Mutating an antibody Fv against a Bradyrhizobium ubiquitin-like protease family protein

The target is a ubiquitin-like protease family profile domain-containing protein from Bradyrhizobium, possibly just one domain of it: MADFLFLPVNDASATDLNRRGSHWSFLLVDRRVRGRLVAYHYDSVLGYNDRFAATIAERVGANLQDAPISQQRNEYDCGVFVVDGTRALVSRLAAGPQPDLNLRNLVVDRRAL

The starting Fv, numbered sequentially along each chain (H: heavy, L: light; unprefixed residues are the target's): VH: QVQLVQSGGGVVQPGRSLKLSCLASGYDATLYNANWVKQRPGRGLEWIGRIIEAKNELHYNQDFKDRFTISRDKSKNTLYLQMNSLRPEDTAVYYCARLRYMQLDDWGQGTLVTVSS VL: DIQMTQSPSTLSASVGDRVTITCKASENSDGFRSWYQQKPGKAPKLLIYGTSSLQTGVPSRFSGSGSGTDFTLTISSLQPDDFATYYCGQTDDDSTTFGQGTKVEVK

The two are predicted to dock like this:
């Protein structure tokens, strides 16, 4: 069982197949303490996916916490924030047992795709 | 730490208008999604409405929709409640409250509005 | 339109008592459930979110539970600081609805 789980969060409706999501964020679920799951929500447009993140955290039985991440300035870079944020966190998790989960200084780079 | 600081209340005559303010201040004090809540003296809490800023949406309790308008000035990090055609039953304390993860996690101190001749 | 009904409206209790407040929604919904505490002259304070999760800084003597249309707030051993009015709430995308309140007062 993996100690950490990355879950994408999208505002798409599961019951309305004609509506596609317009915004992505993600959760990092820390499962290292059984019975005390914590879900960190990273949203580059704060407040946008609050309902969907809360729904997922409830379903997985995790305590939801807001996590710092740099904020996007346009309407289309949320995917880049998810990719670059995920890469940064995976790198930190690989480096040791007490990763820094703060992404407020995350620099996103579309050109380096 | 977020602090919601309210202003704009007072004593007004029936039929007049009043605009209430709610300033978000402190560390990481972006207001995001925010609500207004009414409480008459000795009564319970009554939700007026909210702005979902991330989605540019406004939602109102039907009882207030005709006379009350919620707006936001992003440059001042301030939420407003415009109250028109005020009546004696609008006498109440008005709270602003931040909505995060589907709960009202931070509340302003409240603003008293008294509507009286 | 969802209505939230709290029981009881007023509760007299002594320090050390176990206190239970119930809230019933008029219909089942996907709304998020919360409990708030309010003391005279003060703004409400969030205690419980997501039916059962404690807000930061809330003492462990507070707990929440429930399913379907019924949910409860429990104070396992009432303390002097707990005499206050308690409100349940339900929030969805379109609205927030509060119960009418339960005043917990000294017996």
């Amino acid at each position: 069982m993996a100690d950490f789980l990355f879950l994408p969060v999208n505002d798409a409706s599961a019951t309305d197949l004609n509506r596609r999501g317009s915004h992505w964020s993600f959760l990092l679920v820390d499962r290292r303490v059984r019975g005390r799951l914590v879900a960190y929500h990273y949203d580059s447009v704060l407040g946008y996916n609050d309902r969907f993140a809360a729904t997922i955290a409830e379903r997985v039985g995790a305590n939801l916490q807001d996590a710092p991440i740099s904020q996007q300035r346009n309407e289309y870079d949320c995917g880049v924030f998810v990719v670059d944020g995920t890469r940064a966190l995976v790198s930190r998790l690989a480096a040791g047992p007490q990763p820094d989960l703060n992404l407020r200084n995350l620099v996103v780079d579309r050109r380096a795709l | 730490q977020v602090q919601l600081v309210q202003s704009g209340g007072g004593v007004v005559q029936p039929g007049r208008s009043l605009k209430l303010s709610c300033l978000a201040s402190g560390y990481d004090a972006t207001l995001y999604n925010a609500n207004w809540v009414k409480q008459r003296p000795g009564r319970g809490l009554e939700w007026i409405g909210r702005i979902i800023e991330a989605k540019n949406e406004l939602h109102y309790n039907q009882d207030f929709k005709d006379r009350f308008t919620i707006s936001r000035d992003k440059s001042k990090n301030t939420l407003y409640l415009q109250m028109n055609s005020l009546r004696p039953e609008d006498t109440a304390v008005y709270y602003c409250a931040r909505l995060r993860y589907m709960q009202l996690d931070d509340w302003g101190q409240g603003t008293l509005v008294t509507v009286s001749s | 339109d969802i209505q939230m009904t709290q029981s009881p409206s007023t509760l007299s209790a002594s320090v050390g008592d176990r206190v239970t407040i119930t809230c019933k929604a008029s219909e089942n919904s996907d709304g998020f459930r919360s409990w708030y505490q309010q003391k005279p002259g003060k703004a409400p304070k969030l205690l419980i979110y997501g039916t059962s999760s404690l807000q930061t800084g809330v003492p462990s003597r507070f707990s929440g539970s429930g399913s379907g249309t019924d949910f409860t707030l429990t104070i396992s051993s009432l303390q002097p600081d707990d005499f206050a009015t308690y409100y349940c709430g339900q929030t969805d995308d379109d609205s927030t609805t509060f119960g009418q309140g339960t005043k917990v007062e000294v017996k």

All structures and outcomes here come from computed predictions, with no affinity measured.

Trial 1. H:Tyr32Glu, H:Arg100Leu and H:Tyr101Pro go into the starting template. H:Tyr32 has no steady contact. In CDR-H3, H:Arg100 salt-bridges Asp50 and Asp66, while H:Tyr101 lies against Leu64 and hydrogen-bonds to His41, Asp66 and, through its backbone, Asp50. The variant is predicted to bind far worse and has no reliable pose. Leucine cannot pair with acids, and proline lacks both the aromatic ring and the backbone NH, so either could be responsible.

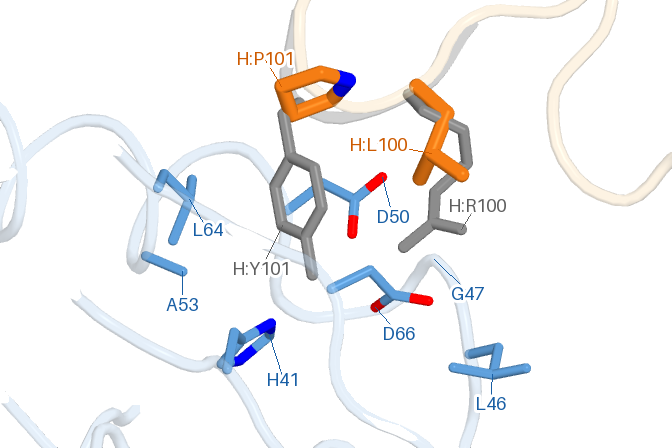
H:Tyr101Pro and H:Arg100Leu overlaid on the template's pose near His41, Asp50 and Asp66, with old side chains gray, new ones orange and target residues blue. In every panel, a dashed line is a polar contact in that particular model; only those that persist from model to model count as bonds in the text.

Trial 2. Next come H:Tyr32Phe, H:Lys55Ile and L:Phe32Tyr. H:Lys55 rests against Tyr48, and L:Phe32 against the helix residues Ala54 and Thr55. The calculation strongly disfavors the set and cannot place it confidently. The added light-chain hydroxyl may suit that small patch poorly, but the contacts don't identify a cause.

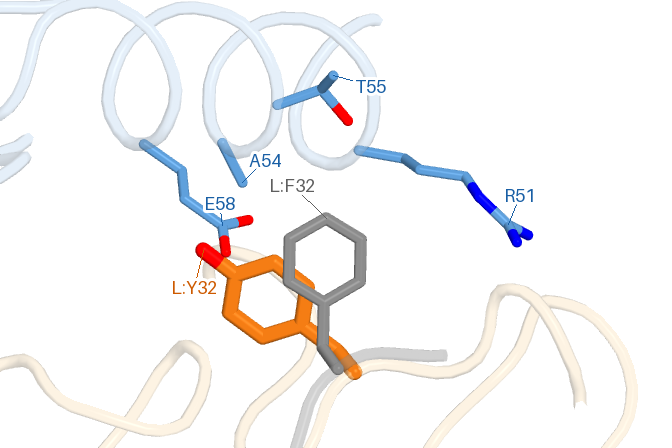
L:Phe32Tyr beside Ala54 and Thr55.

Trial 3. L:Phe32Asn replaces the ring on Ala54 and Thr55, and L:Asp93Tyr replaces the CDR-L3 acid paired with Arg51. This variant underperforms badly in silico, with no dependable pose. It probably loses both nonpolar contact and charge pairing along that helix.

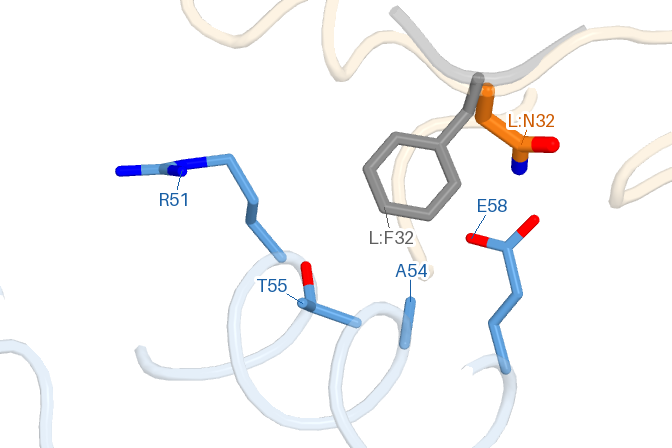
L:Phe32Asn near Ala54 and Thr55, overlaid on the template's pose.

Trial 4. H:Tyr101Asn changes the residue set among His41, Asp50, Leu64 and Asp66, and L:Phe32Tyr changes the ring on the helix. Together they are predicted to weaken binding. The pose shifts: the asparagine hydrogen-bonds to Asp66 and touches Leu64 and Gln65, but loses His41 and Asp50. L:Tyr32 keeps only Ala54, and although H:Met102 now meets Asp50, H:Arg100 loses its salt bridge there. Asparagine may be too short to span the site.

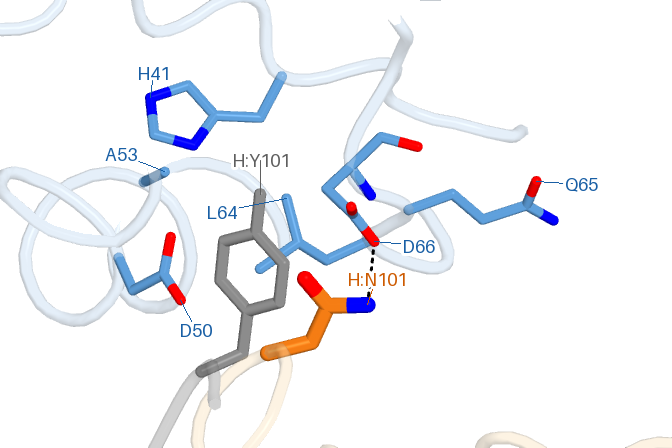
H:Tyr101Asn among His41, Asp50, Leu64 and Asp66.

Trial 5. H:Tyr32Trp enlarges a residue with no steady partner, and H:Tyr101Trp enlarges the ring bonded to His41 and Asp66. Predicted binding is about the same, so the template stays. H:Trp32 still finds no partner. H:Trp101 hydrogen-bonds to His41 and Asp50 and lies against Leu64, Gln65 and Asp66, while L:Tyr49 gains a bond to the Leu64 backbone. Another hydrogen-bonding aromatic can apparently do the tyrosine's job.

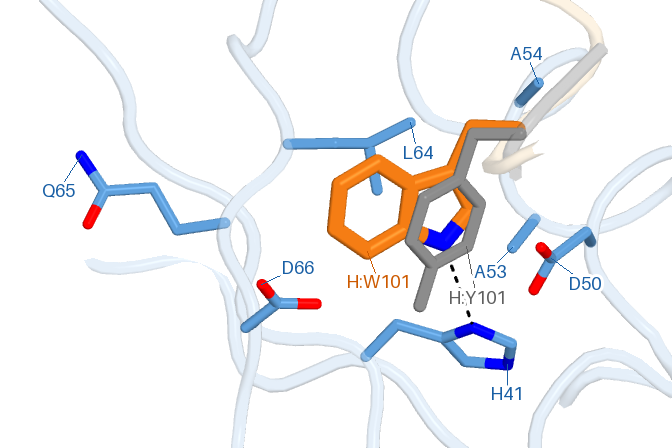
H:Tyr101Trp among His41, Asp50, Leu64 and Asp66.

Trial 6. H:Lys55Val shortens the side chain on Tyr48, and L:Asp93Tyr again removes the acid facing Arg51. The pair is heavily disfavored by the calculation, and its placement is uncertain. Sharing this result with trial 3 suggests the salt bridge matters, though trial 2 also casts suspicion on branched hydrophobics at H:55.

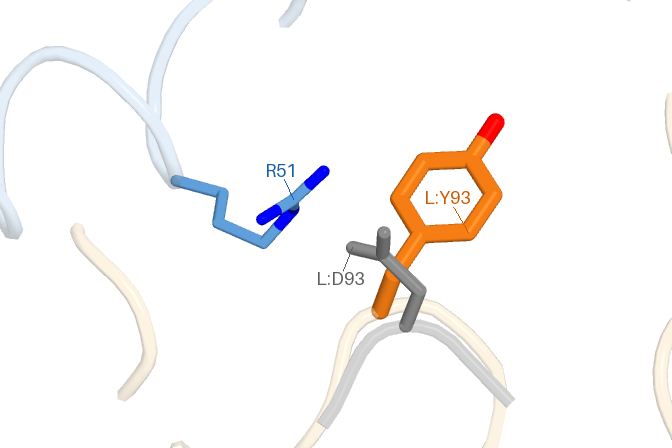
L:Asp93Tyr near Arg51, overlaid on the template's pose.

Trial 7. H:Tyr101Asn removes the ring beside His41 and Leu64, this time with L:Ser53Tyr, where the serine only grazes Asn63. Predicted binding is much worse, and no convincing pose emerges. Losing the CDR-H3 ring is a plausible cost, and the drop being larger than in trial 4 hints that bulk at L:53 adds to it.

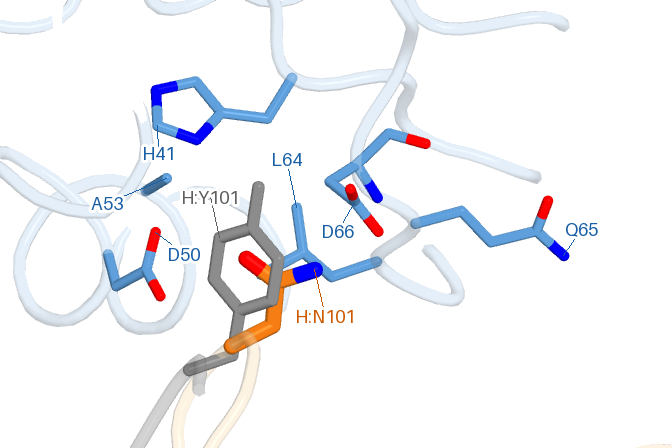
H:Tyr101Asn with His41, Asp50, Leu64 and Asp66.

Trial 8. H:Arg100Tyr and H:Tyr101Met replace the residues that both engage Asp50 and Asp66. The variant falls far below the template in silico and lacks a trustworthy pose. An aromatic one position earlier seems no substitute for the original arrangement: the positive charge is gone, and methionine cannot donate a side-chain hydrogen bond.

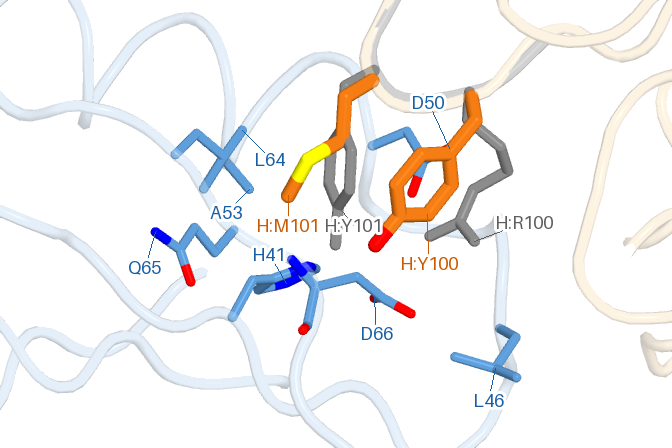
H:Tyr101Met and H:Arg100Tyr near His41, Asp50 and Asp66, overlaid on the template's pose.

Trial 9. The mutations are H:Asp28Gln, L:Tyr49His and L:Gly50Ala. H:Asp28 in CDR-H1 has no steady contact, the framework residue L:Tyr49 brushes Leu64, and L:Gly50 brushes Glu58. The set is predicted to bind better and becomes the template. H:Gln28 lightly touches Leu46, Asp66, Pro68 and Ile69, L:His49 grazes Asn63, and L:Ala50 has no steady partner. Removing a negative charge near Asp66 may help, but such faint contacts cannot assign credit.

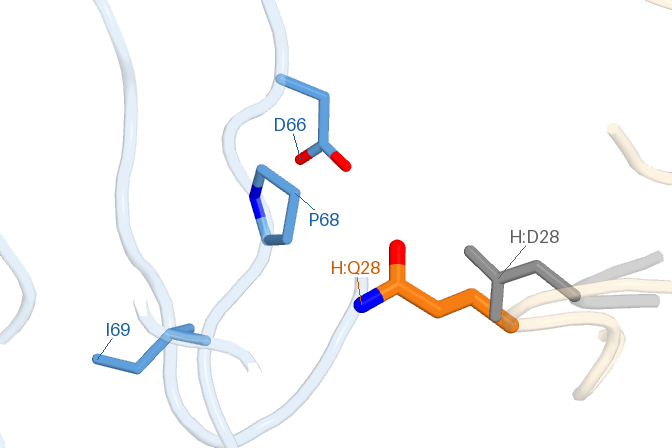
H:Asp28Gln near Asp66, Pro68 and Ile69.

Trial 10. H:Tyr32Thr shrinks a residue that now rests on Leu46, and H:Leu99Val shrinks one just within reach of Asp50. This pair outperforms the template in silico, and both mutations are carried forward. H:Thr32 only skims Leu46, H:Val99 still skims Asp50, and H:Ala54 gains contact with Gly47. Smaller side chains may let the heavy chain settle against this target loop.

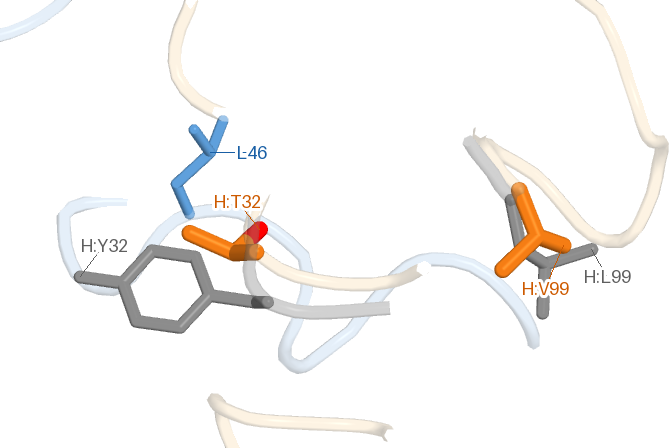
H:Tyr32Thr and H:Leu99Val, with Leu46.

Trial 11. H:Val99Ile adds a carbon at the fringe of Asp50, while H:Arg100Pro replaces the arginine that touches Leu46 and pairs with Asp50 and Asp66. The mutations are predicted to weaken binding sharply, leaving the pose unresolved. Proline likely does most of the harm, removing the charge and constraining the loop.

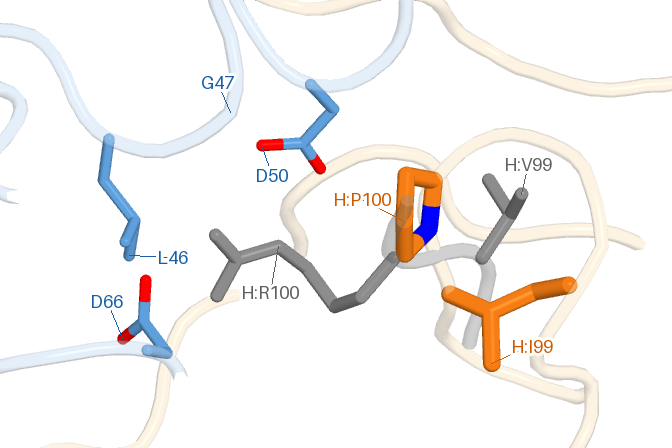
H:Arg100Pro and H:Val99Ile near Leu46, Asp50 and Asp66, overlaid on the template's pose.

Trial 12. H:Ala54Trp adds bulk against Gly47 and Tyr48, and H:Tyr101Lys replaces the ring that now also reaches Ala53. The calculation disfavors this by a wide margin and finds no credible pose. Lysine might seem to suit the nearby aspartates, but it lacks a flat face for Leu64. The tryptophan may also crowd the target loop.

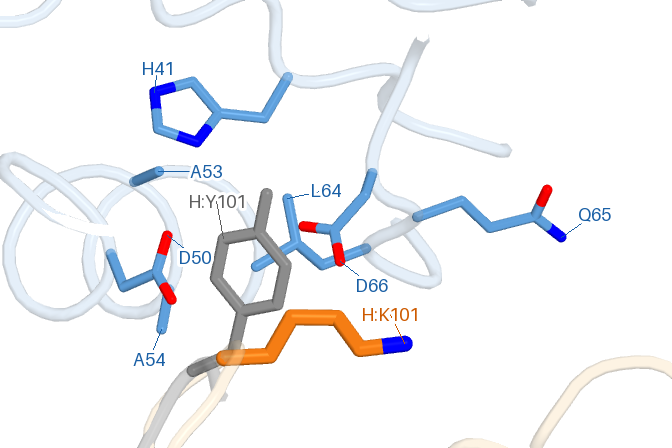
H:Tyr101Lys among His41, Asp50, Leu64 and Asp66.

Trial 13. H:Thr30Ser trims a residue grazing Leu46, and H:Ala54Pro alters the CDR-H2 contact with Gly47 and Tyr48. The variant underperforms in silico. H:Ser30 rests on Leu46, H:Pro54 meets Arg19, Tyr48 and Phe52, and H:Thr32 bonds to the Leu46 backbone. H:Glu53 takes up contact with Tyr48 as H:Lys55 loses it. These added contacts don't explain the decline, though proline may strain the loop.

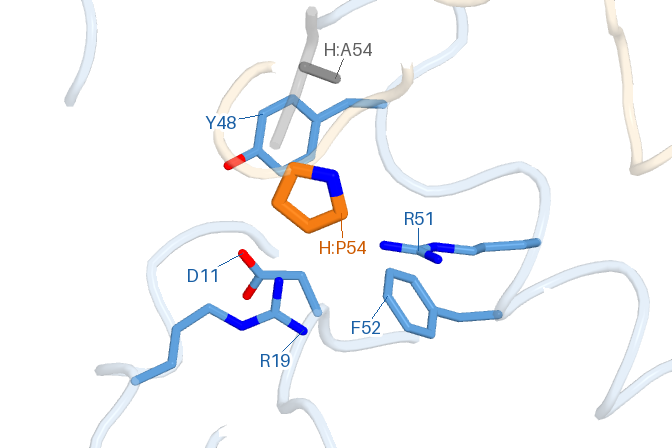
H:Ala54Pro near Arg19, Tyr48 and Phe52, with the template overlaid on the new pose.

Trial 14. H:Gln103Arg and H:Leu104Phe change CDR-H3 residues that have no steady target contact. The calculation favors the pair, which becomes the template. H:Arg103 hydrogen-bonds to the Leu64 backbone, while H:Phe104 stays off the target. H:Gln28 now bonds to the Ile69 backbone, and both it and H:Thr32 lie against Leu46. In exchange, H:Asn33 and H:Ala54 let go of Gly47, and H:Lys55 of Tyr48. Arginine's reach plausibly helps, though phenylalanine could contribute by shaping the loop.

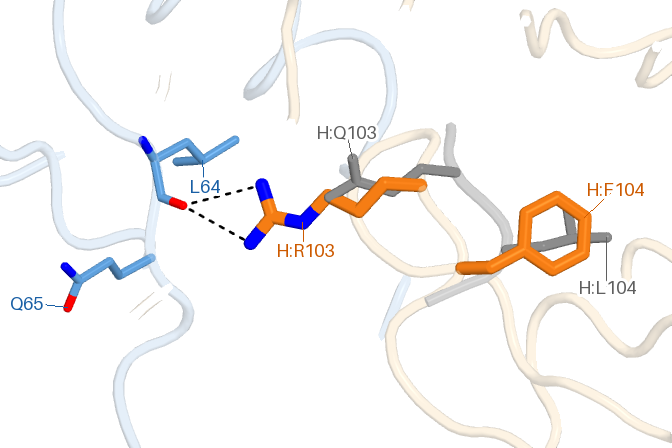
H:Gln103Arg and H:Leu104Phe, with Leu64 and Gln65.

Trial 15. H:Thr30Ser is tried again at the edge of Leu46, with L:Ser52Thr at a position lacking steady contact. The prediction is essentially unchanged, and neither is kept. H:Ser30 still brushes Leu46 and L:Thr52 has no partner, so these peripheral methyl groups seem to matter little. That points toward the proline in trial 13.

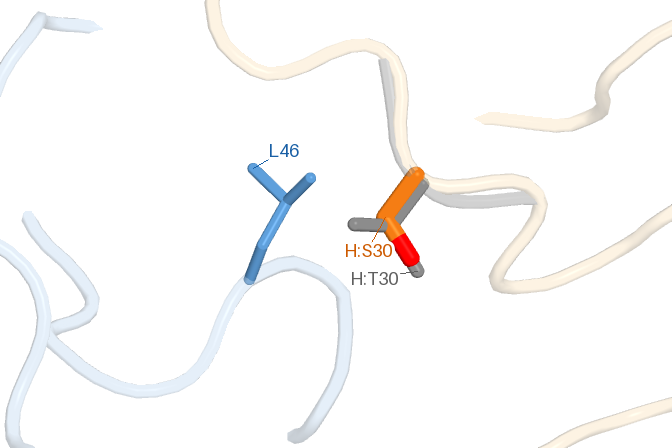
H:Thr30Ser beside Leu46.

Trial 16. H:Thr30Ser, beside Leu46, accompanies H:Tyr101His, which replaces the ring bonded to His41 and Asp66. The variant is about level with the template in silico and is not adopted. H:His101 hydrogen-bonds to His41 and Asp50 and keeps contact with Leu64 and Asp66. H:Thr32 loses Gly47, and H:Arg100 loses close packing with Asp50. As with tryptophan, a hydrogen-bonding ring appears sufficient.

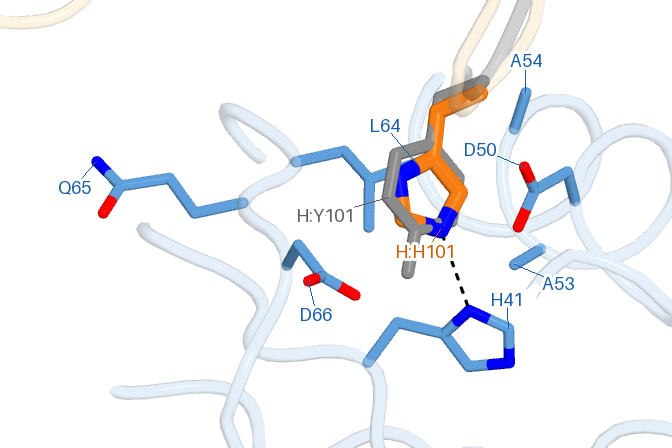
H:Tyr101His among His41, Asp50, Leu64 and Asp66.

The best design is the template from trial 14, carrying H:Asp28Gln, H:Tyr32Thr, H:Leu99Val, H:Gln103Arg, H:Leu104Phe, L:Tyr49His and L:Gly50Ala. It is predicted to bind far better than the start, with a moderately confident interface: VH: QVQLVQSGGGVVQPGRSLKLSCLASGYQATLTNANWVKQRPGRGLEWIGRIIEAKNELHYNQDFKDRFTISRDKSKNTLYLQMNSLRPEDTAVYYCARVRYMRFDDWGQGTLVTVSS VL: DIQMTQSPSTLSASVGDRVTITCKASENSDGFRSWYQQKPGKAPKLLIHATSSLQTGVPSRFSGSGSGTDFTLTISSLQPDDFATYYCGQTDDDSTTFGQGTKVEVK

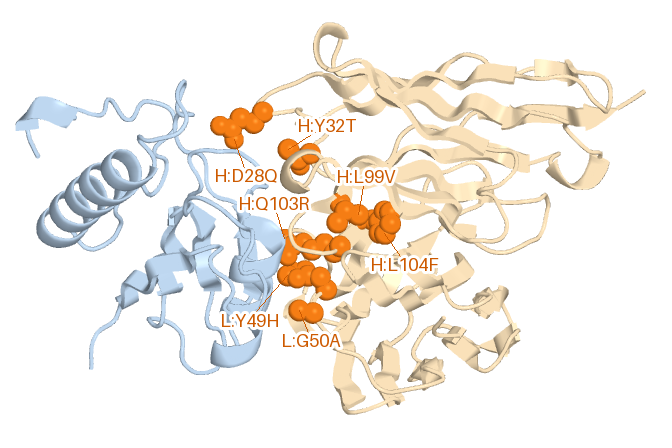
The final complex, with the target pale blue, the binder pale orange and side chains that differ from the start as orange spheres.

The predictions favor keeping the CDR-H3 core: arginine at H:100 for Asp50 and Asp66, and a hydrogen-bonding aromatic at H:101 for His41, Asp50 and Leu64, where tyrosine, tryptophan and histidine all serve. Along the helix, they favor retaining H:Met102 and the acidic L:Asp93 at Arg51, and the nonpolar L:Phe32 on Ala54 and Thr55.

The computed gains come from around that core. The favored design has neutral H:Gln28 and long H:Arg103 bonding to the target's backbone, L:His49 bonding to Asn63, and compact residues at H:32, H:54 and H:99. The calculation disfavors variants with an uncharged H:100, a non-aromatic H:101, tyrosine at L:93 or L:53, a polar group at L:32, proline or tryptophan at H:54, or a branched hydrophobic at H:55. Every mutation was tested alongside others, so each single-position preference remains an inference.